Q: The target is a ubiquitin Mut7-C domain-containing protein from Desulfobacterales: MTAMALQLTVKLYGTLDKWVPGYQHESGCVVHLQASSTVADLIGQLGIPPRSVGIVSVNGRMARKADLLPDRAVVKVFHPIFGG
The starting binder is a nanobody: QVQLVESGGGLVQAGASLRLSCAASGSISSGDINIMGWYRQAPGKQRELVAAIRLGDGDTNYADSVKGRFTISRDRAKNMVYLQMNSLKPEDTAVYYCNFVGFSRYELYESWGQGTQVTVSS

In silico complex, binder last:
């Protein structure tokens, strides 16, 4: 059996970039997670407090914290001012 | 599609004020969540958020570096957003970009302006 890792591209909106040192908005940041990881797992890996997260978009569609992440997803994470 | 037009940039001395304006036009639905804001990019630096405002209720979000000096506001009737920049510092020198993010039930829309230069001399 071969374990699969996820590679995700994350873009942050609002002041969330303050939690992710070295973040570059144009390219976003690349995050690696275990297979079967969720949106919540990604937020935890980034070090963003859950109360600082509003809307999350996965590949252009709104997602919930428990949703599984597809490999190579583009994930956009928004400050609560954007709703959520 | 939403189109954005910025204005109000220029060259000023440290301590001065400037007001940036951004006009949004195109398909803007009042039933959606619509956020406008300003990002800036100095030469050799990364683009960073300056301020954002939710058009519907006026809720705001500011970068720590500008709190107390910059104020974002909106004119809902004109789909205009303004950035009042007071007590300008040379560190505020950058190209300022207007940004629009709209959320419908299933889609996210994002637009950027072409930018307006702000230069603060010491």
């Amino acid at each position: 059996m071969t374990a699969m890792a996820l590679q995700l591209t994350v873009k942050l909106y609002g002041t969330l970039d303050k939690w992710v040192p070295g973040y570059q908005h144009e390219s976003g940041c690349v995050v690696h997670l275990q297979a079967s990881s969720t949106v919540a797992d990604l937020i935890g890996q980034l070090g963003i407090p859950p109360r600082s997260v509003g809307i999350v978009s996965v590949n252009g569609r709104m997602a919930r914290k428990a949703d599984l992440l597809p490999d190579r997803a583009v994930v956009k994470v928004f400050h609560p001012i954007f709703g959520g | 599609q939403v189109q954005l037009v910025e204005s109000g940039g220029g060259l000023v001395q440290a301590g001065a004020s400037l007001r940036l304006s951004c006009a949004a036009s195109g398909s803007i639905s009042s039933g959606d969540i619509n956020i406008m804001g300003w990002y800036r990019q100095a030469p050799g630096k990364q683009r960073e958020l300056v301020a954002a405002i939710r058009l519907g209720d006026g809720d705001t979000n500011y970068a720590d570096s500008v709190k107390g000096r910059f104020t974002i506001s909106r004119d809902r009737a004109k789909n205009m957003v303004y950035l009042q920049m007071n007590s300008l510092k040379p560190e505020d020198t950058a190209v300022y970009y207007c940004n629009f993010v709209g959320f419908s039930r299933y889609e996210l829309y994002e637009s950027w302006g072409q930018g307006t230069q702000v230069t603060v001399s010491s």
What is the site like?

A: The target offers Y13, I55, S57, K76 and F78 on strands, and P80, I81 and F82 in a helix. Loops add G14, T15, Y23 to E26, G60 to M62, H79 and G83. Numbering is sequential along each chain, not by an antibody scheme. All structures and changes in binding here are predicted, not measured. Mutations are in the binder, and each mutant is compared with the working design, the best so far.

Q: What does A52I+D59Y do in CDR2?

A: The starting design has no reliable pose, so neither residue has known contacts. Predicted binding is about unchanged. The larger, more hydrophobic side chains leave the pose uncertain, and neither is kept.

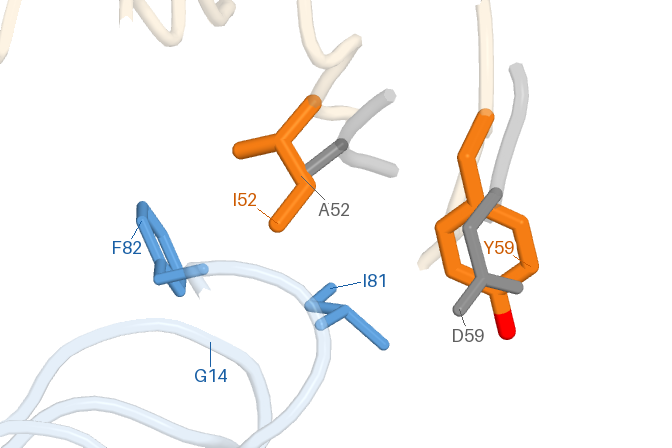
A52I+D59Y near target G14, I81 and F82, with old side chains gray, new ones orange and target residues blue. In every panel, a dashed line is a polar contact in that particular model; the discussion ignores those that don't recur across predictions.

Q: And R54L, also in CDR2?

A: The partners of R54 are likewise unknown. Leucine is predicted to weaken binding and is dropped. It removes a charge and hydrogen-bond donors, but no dependable pose shows whether that matters.

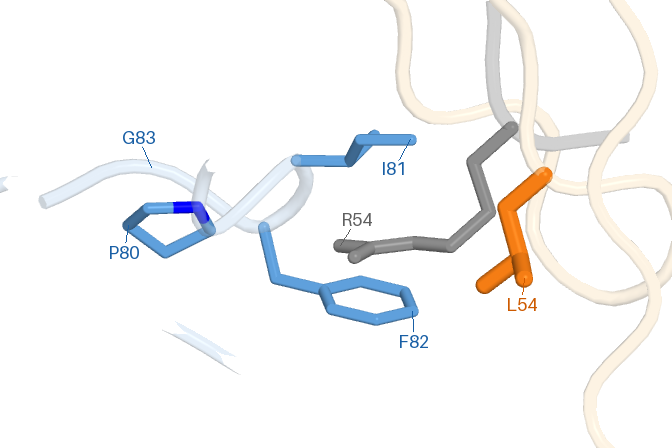
R54L with target P80, I81, F82 and G83.

Q: What about R54Y+N61S?

A: Neither CDR2 residue can be placed against the target. The pair is expected to hurt and is not kept. The pose stays unsettled, so contacts offer no explanation.

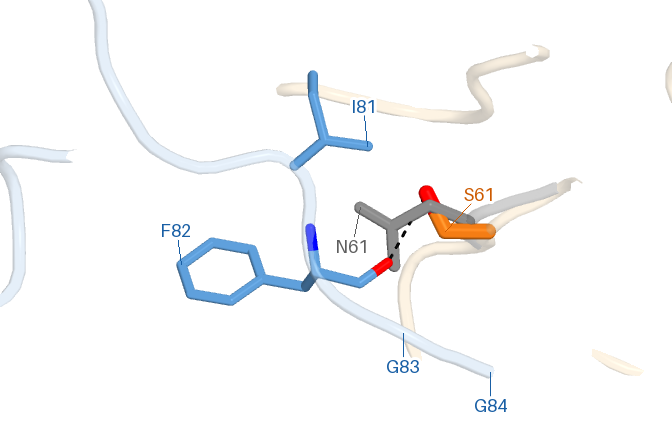
N61S with target I81, F82 and G83, the old binder laid onto the new pose.

Q: How does R54F+F103I fare?

A: F103, in CDR3, has no established contacts either. Predicted binding is reduced, again without a trustworthy pose, and the starting design stays. Every mutant lacking R54 has lost ground, though only R54L isolates that position.

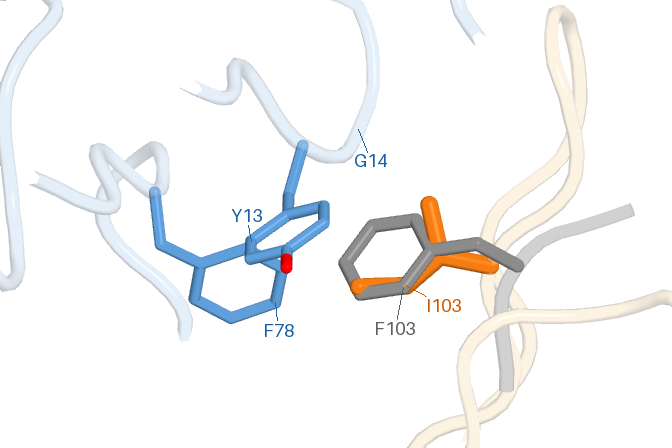
F103I with target Y13, G14 and F78, the old binder laid onto the new pose.

Q: What happens with N61L+Y106F?

A: These CDR2 and CDR3 residues also begin without known partners. The pair is predicted to strengthen binding and gives the new working design. A credible pose appears, with L61 against target G14, T15, H79 and I81, while F106 only grazes G60, R61 and M62. Leucine plausibly suits that partly nonpolar patch better than asparagine, but neither mutation is tested alone.

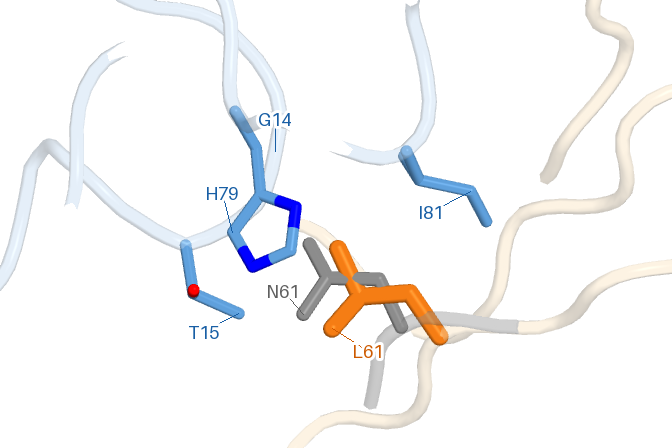
N61L with target G14, T15, H79 and I81.

Q: What does D59L do?

A: D59 rests against target I81. Predicted binding stays about level, so aspartate remains. Leucine touches the same residue, which suggests that this contact gains little from a greasier side chain.

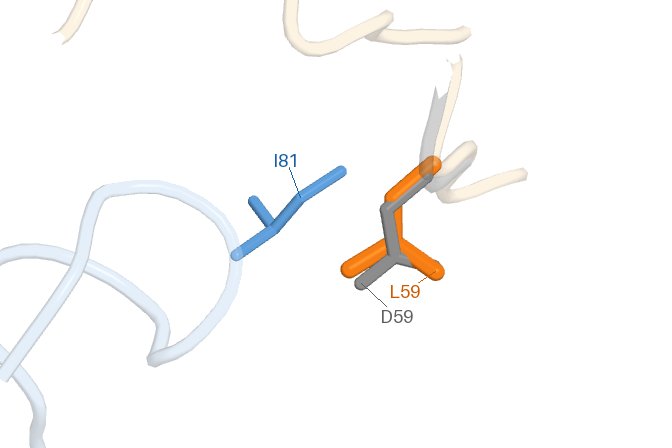
D59L with target I81.

Q: And I35V, in CDR1?

A: I35 lies against target F82. Valine is expected to enhance affinity greatly and is carried forward. It still meets F82, but CDR3 rearranges: binder F103 leaves F82, while F106, E107 and L108 settle against target M62, R61 and G60, respectively. Removing one carbon may give F82 room and let CDR3 seat more closely.

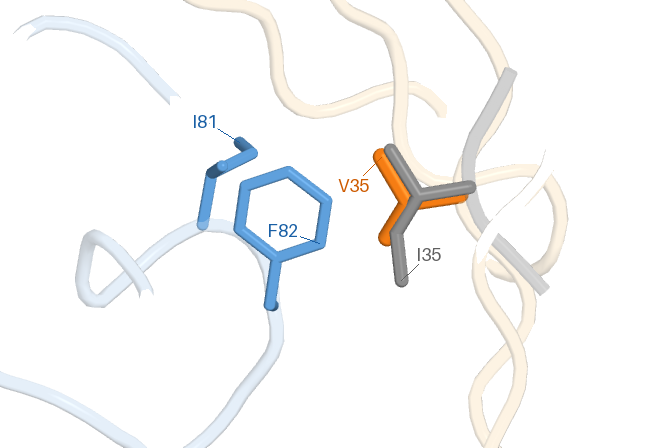
I35V with target I81 and F82.

Q: What about D59Y+V101I?

A: D59 touches target I81, and V101, in CDR3, touches F78 and F82. The model sees little change in binding, and neither mutation is kept. Y59 stays on I81, and I101 adds target Y13 to its partners. The extra bulk seems tolerated without being useful.

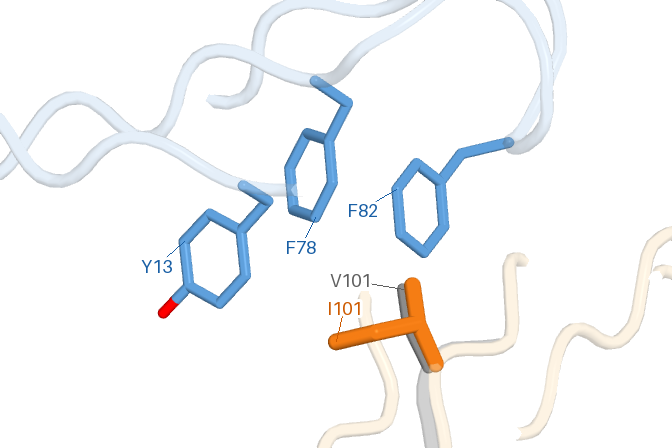
V101I with target Y13, F78 and F82.

Q: How does V35Y fare?

A: V35 sits on target F82. This mutant is far less likely to bind, by the model, so valine stays. Y35 still touches F82, and binder Q46 gains a hydrogen bond to the backbone of target H25. But F103 returns to F82, and F106, E107 and L108 lose their packing on the G60 to M62 loop. As with isoleucine, a larger residue here seems to unseat CDR3.

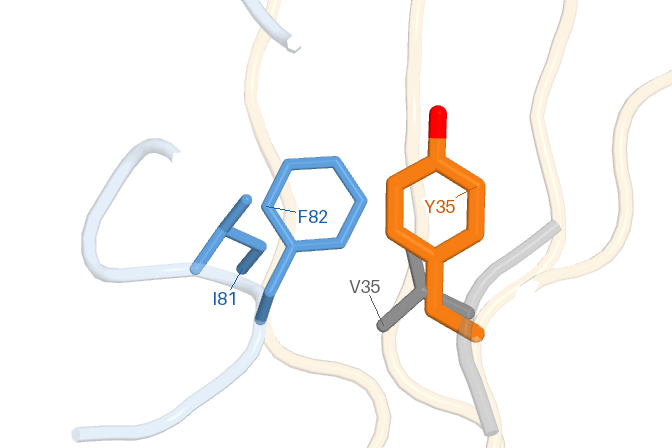
V35Y with target I81 and F82.

Q: What does E107D do?

A: E107 lies along target R61 and forms a salt bridge with it. Aspartate is predicted to weaken binding sharply and is discarded. It only brushes G60 and R61, while F106 and L108 lose their packing on M62 and G60, and F103 moves onto F82. The charge is the same, so the shorter side chain may be disturbing how the loop sits.

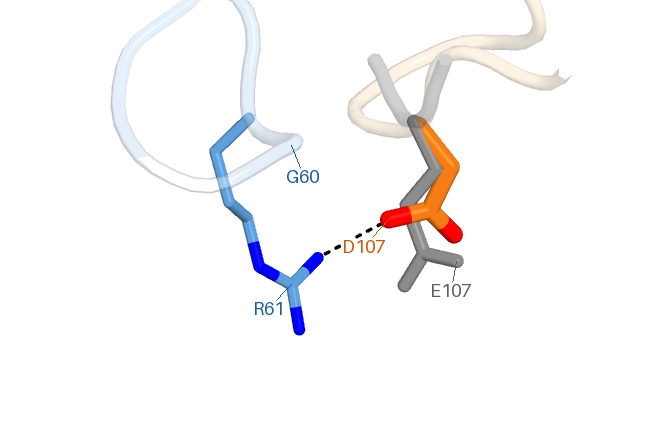
E107D with target G60 and R61.

Q: And F106G+E107K?

A: F106 packs against target M62 and shares a backbone hydrogen bond with it, while E107 has its salt bridge to R61. Predicted binding is improved, and both mutations enter the working design. G106 keeps the backbone bond, and K107 hardly meets G60 or R61. The ring and the salt bridge are therefore dispensable in this combination. Glycine might let the backbone settle more easily, but the contacts do not explain the gain or show which mutation provides it.

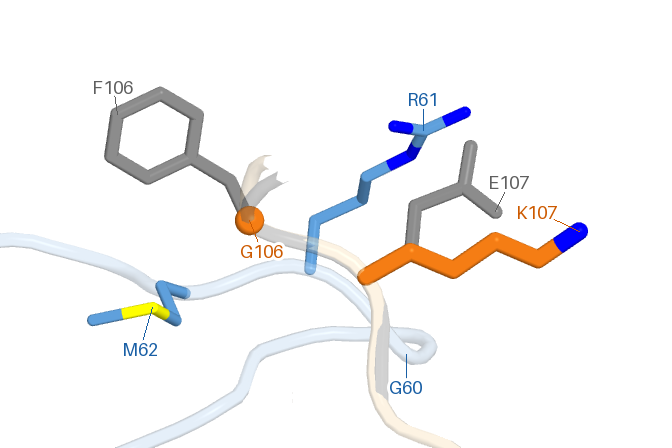
F106G+E107K with target G60, R61 and M62.

Q: What happens with D59Y+V101L?

A: D59 is still on target I81, and V101 on F78 and F82. The pair is expected to hurt badly and is dropped. Y59 keeps I81, and L101 adds Y13. Binder I33 reaches F82, while framework W112 loses target H25. Since D59Y was tolerated alongside I101, leucine's different branching is the likelier cause, although the working design has changed since then.

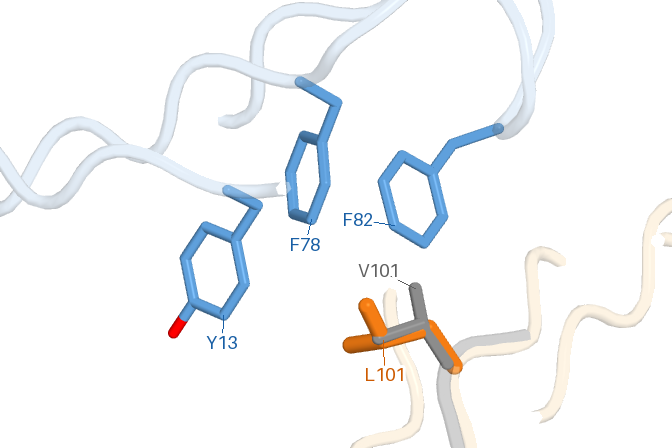
V101L with target Y13, F78 and F82.

Q: What about L61Y?

A: L61 now nestles against target T15, H79 and I81. Tyrosine is expected to reduce affinity steeply and is not kept. It retains all three partners and even adds a hydrogen bond to T15. The ring may fit poorly, or the bond may not repay stripping water from the hydroxyl.

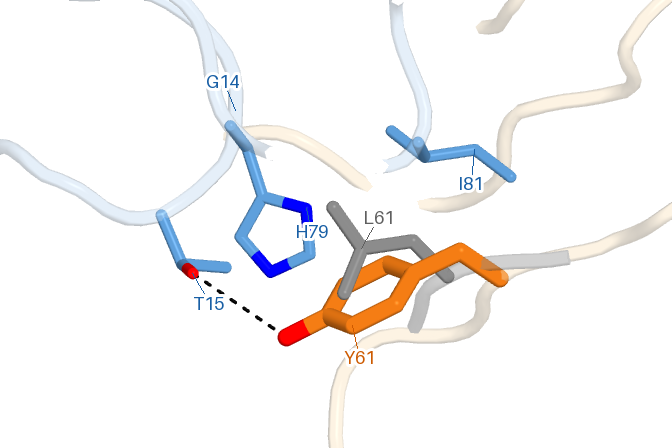
L61Y with target G14, T15, H79 and I81.

Q: And L61F?

A: It replaces the same leucine on T15, H79 and I81. Predicted binding is reduced, though less than with tyrosine, and leucine stays. F61 keeps those partners, while binder L49 gains packing on T15 and R54 on I81. Both aromatics lose despite added contacts, suggesting that a ring is the wrong shape and a hydroxyl costs more still.

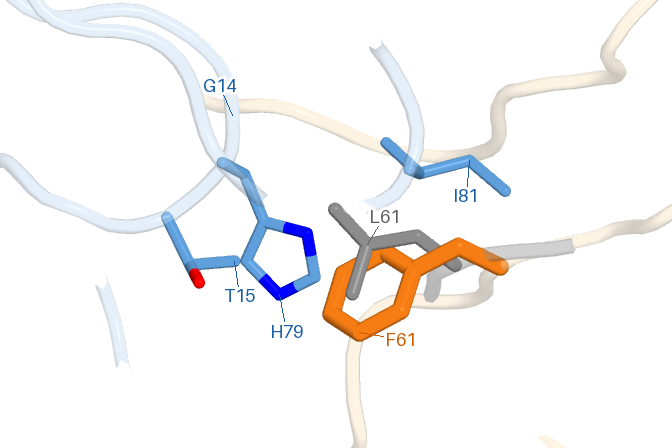
L61F with target G14, T15, H79 and I81.

Q: How does L108M+E110S fare in CDR3?

A: L108 packs against target G60, K76 and F78, with a backbone hydrogen bond to G60. E110 touches and hydrogen-bonds to Y13 and forms a salt bridge with K76. The pair is predicted to weaken binding greatly and is set aside. M108 keeps the backbone bond, K76 and F78 but loses packing on G60, and S110 makes no lasting contact. Losing glutamate's reach and charge is a likely cause, though methionine may contribute.

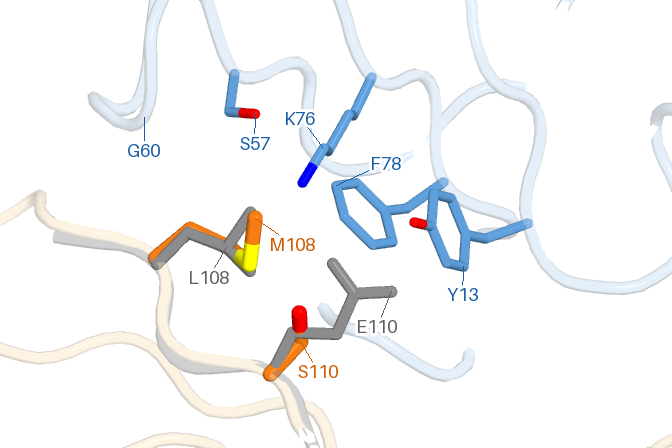
L108M+E110S with target Y13, G60, K76 and F78.

Q: What does R105Q+L108I do?

A: R105 only skims target R61, while L108 holds G60, K76 and F78. The model makes this mutant much less likely to bind, and neither mutation is kept. Q105 has no steady partner. I108 touches S57 and F78 but loses K76 and G60, including the backbone bond, and F103 shifts onto F82. Isoleucine's branch close to the backbone may disrupt the loop pairing, but R105Q cannot be cleared.

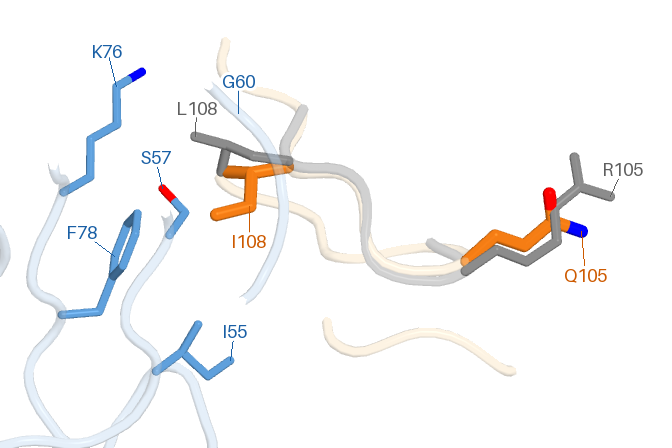
R105Q+L108I with target S57, G60, K76 and F78.

Q: Which design is best overall?

A: It carries I35V+N61L+Y106G+E107K, has a confidently modelled interface, and is predicted to bind far better than the start: QVQLVESGGGLVQAGASLRLSCAASGSISSGDINVMGWYRQAPGKQRELVAAIRLGDGDTLYADSVKGRFTISRDRAKNMVYLQMNSLKPEDTAVYYCNFVGFSRGKLYESWGQGTQVTVSS

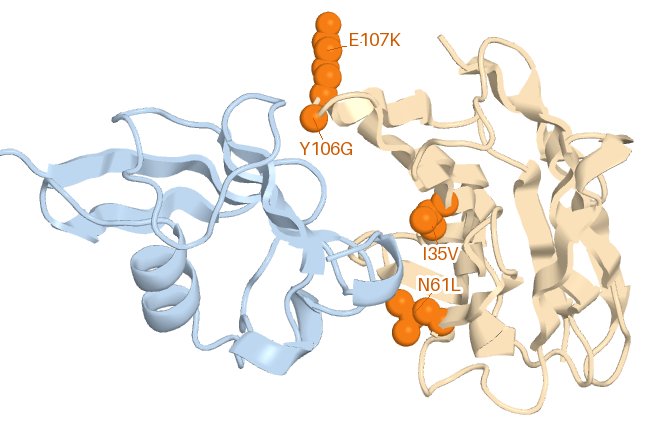
The final complex, with the target pale blue, the binder pale orange and side chains that differ from the start as orange spheres.

Q: What does this target want from a binder?

A: The predictions favor well-fitted aliphatic side chains on its hydrophobic face: binder V35 on F82, V101 on F78 and F82, and L61 on T15, H79 and I81. Binder R54 hydrogen-bonds to the backbone of I81, while position 59, also on I81, tolerates some variation.

They also favor a CDR3 whose G106 and L108 pair backbone to backbone with target M62 and G60. L108 covers K76 and F78, aromatic F103 covers I55, M62 and F78, and acidic E110 engages Y13 and K76. In the framework, binder Y39, Q46, R47 and W112 gather around target H25, and L49 rests on G14.

The predictions argue against side chains larger than valine at 35, aromatics at 61, aspartate at 107 and replacing R54. From paired mutations, they also caution against leucine at 101 and changing L108 or E110. A well-seated CDR3 appears to matter more than any added contact.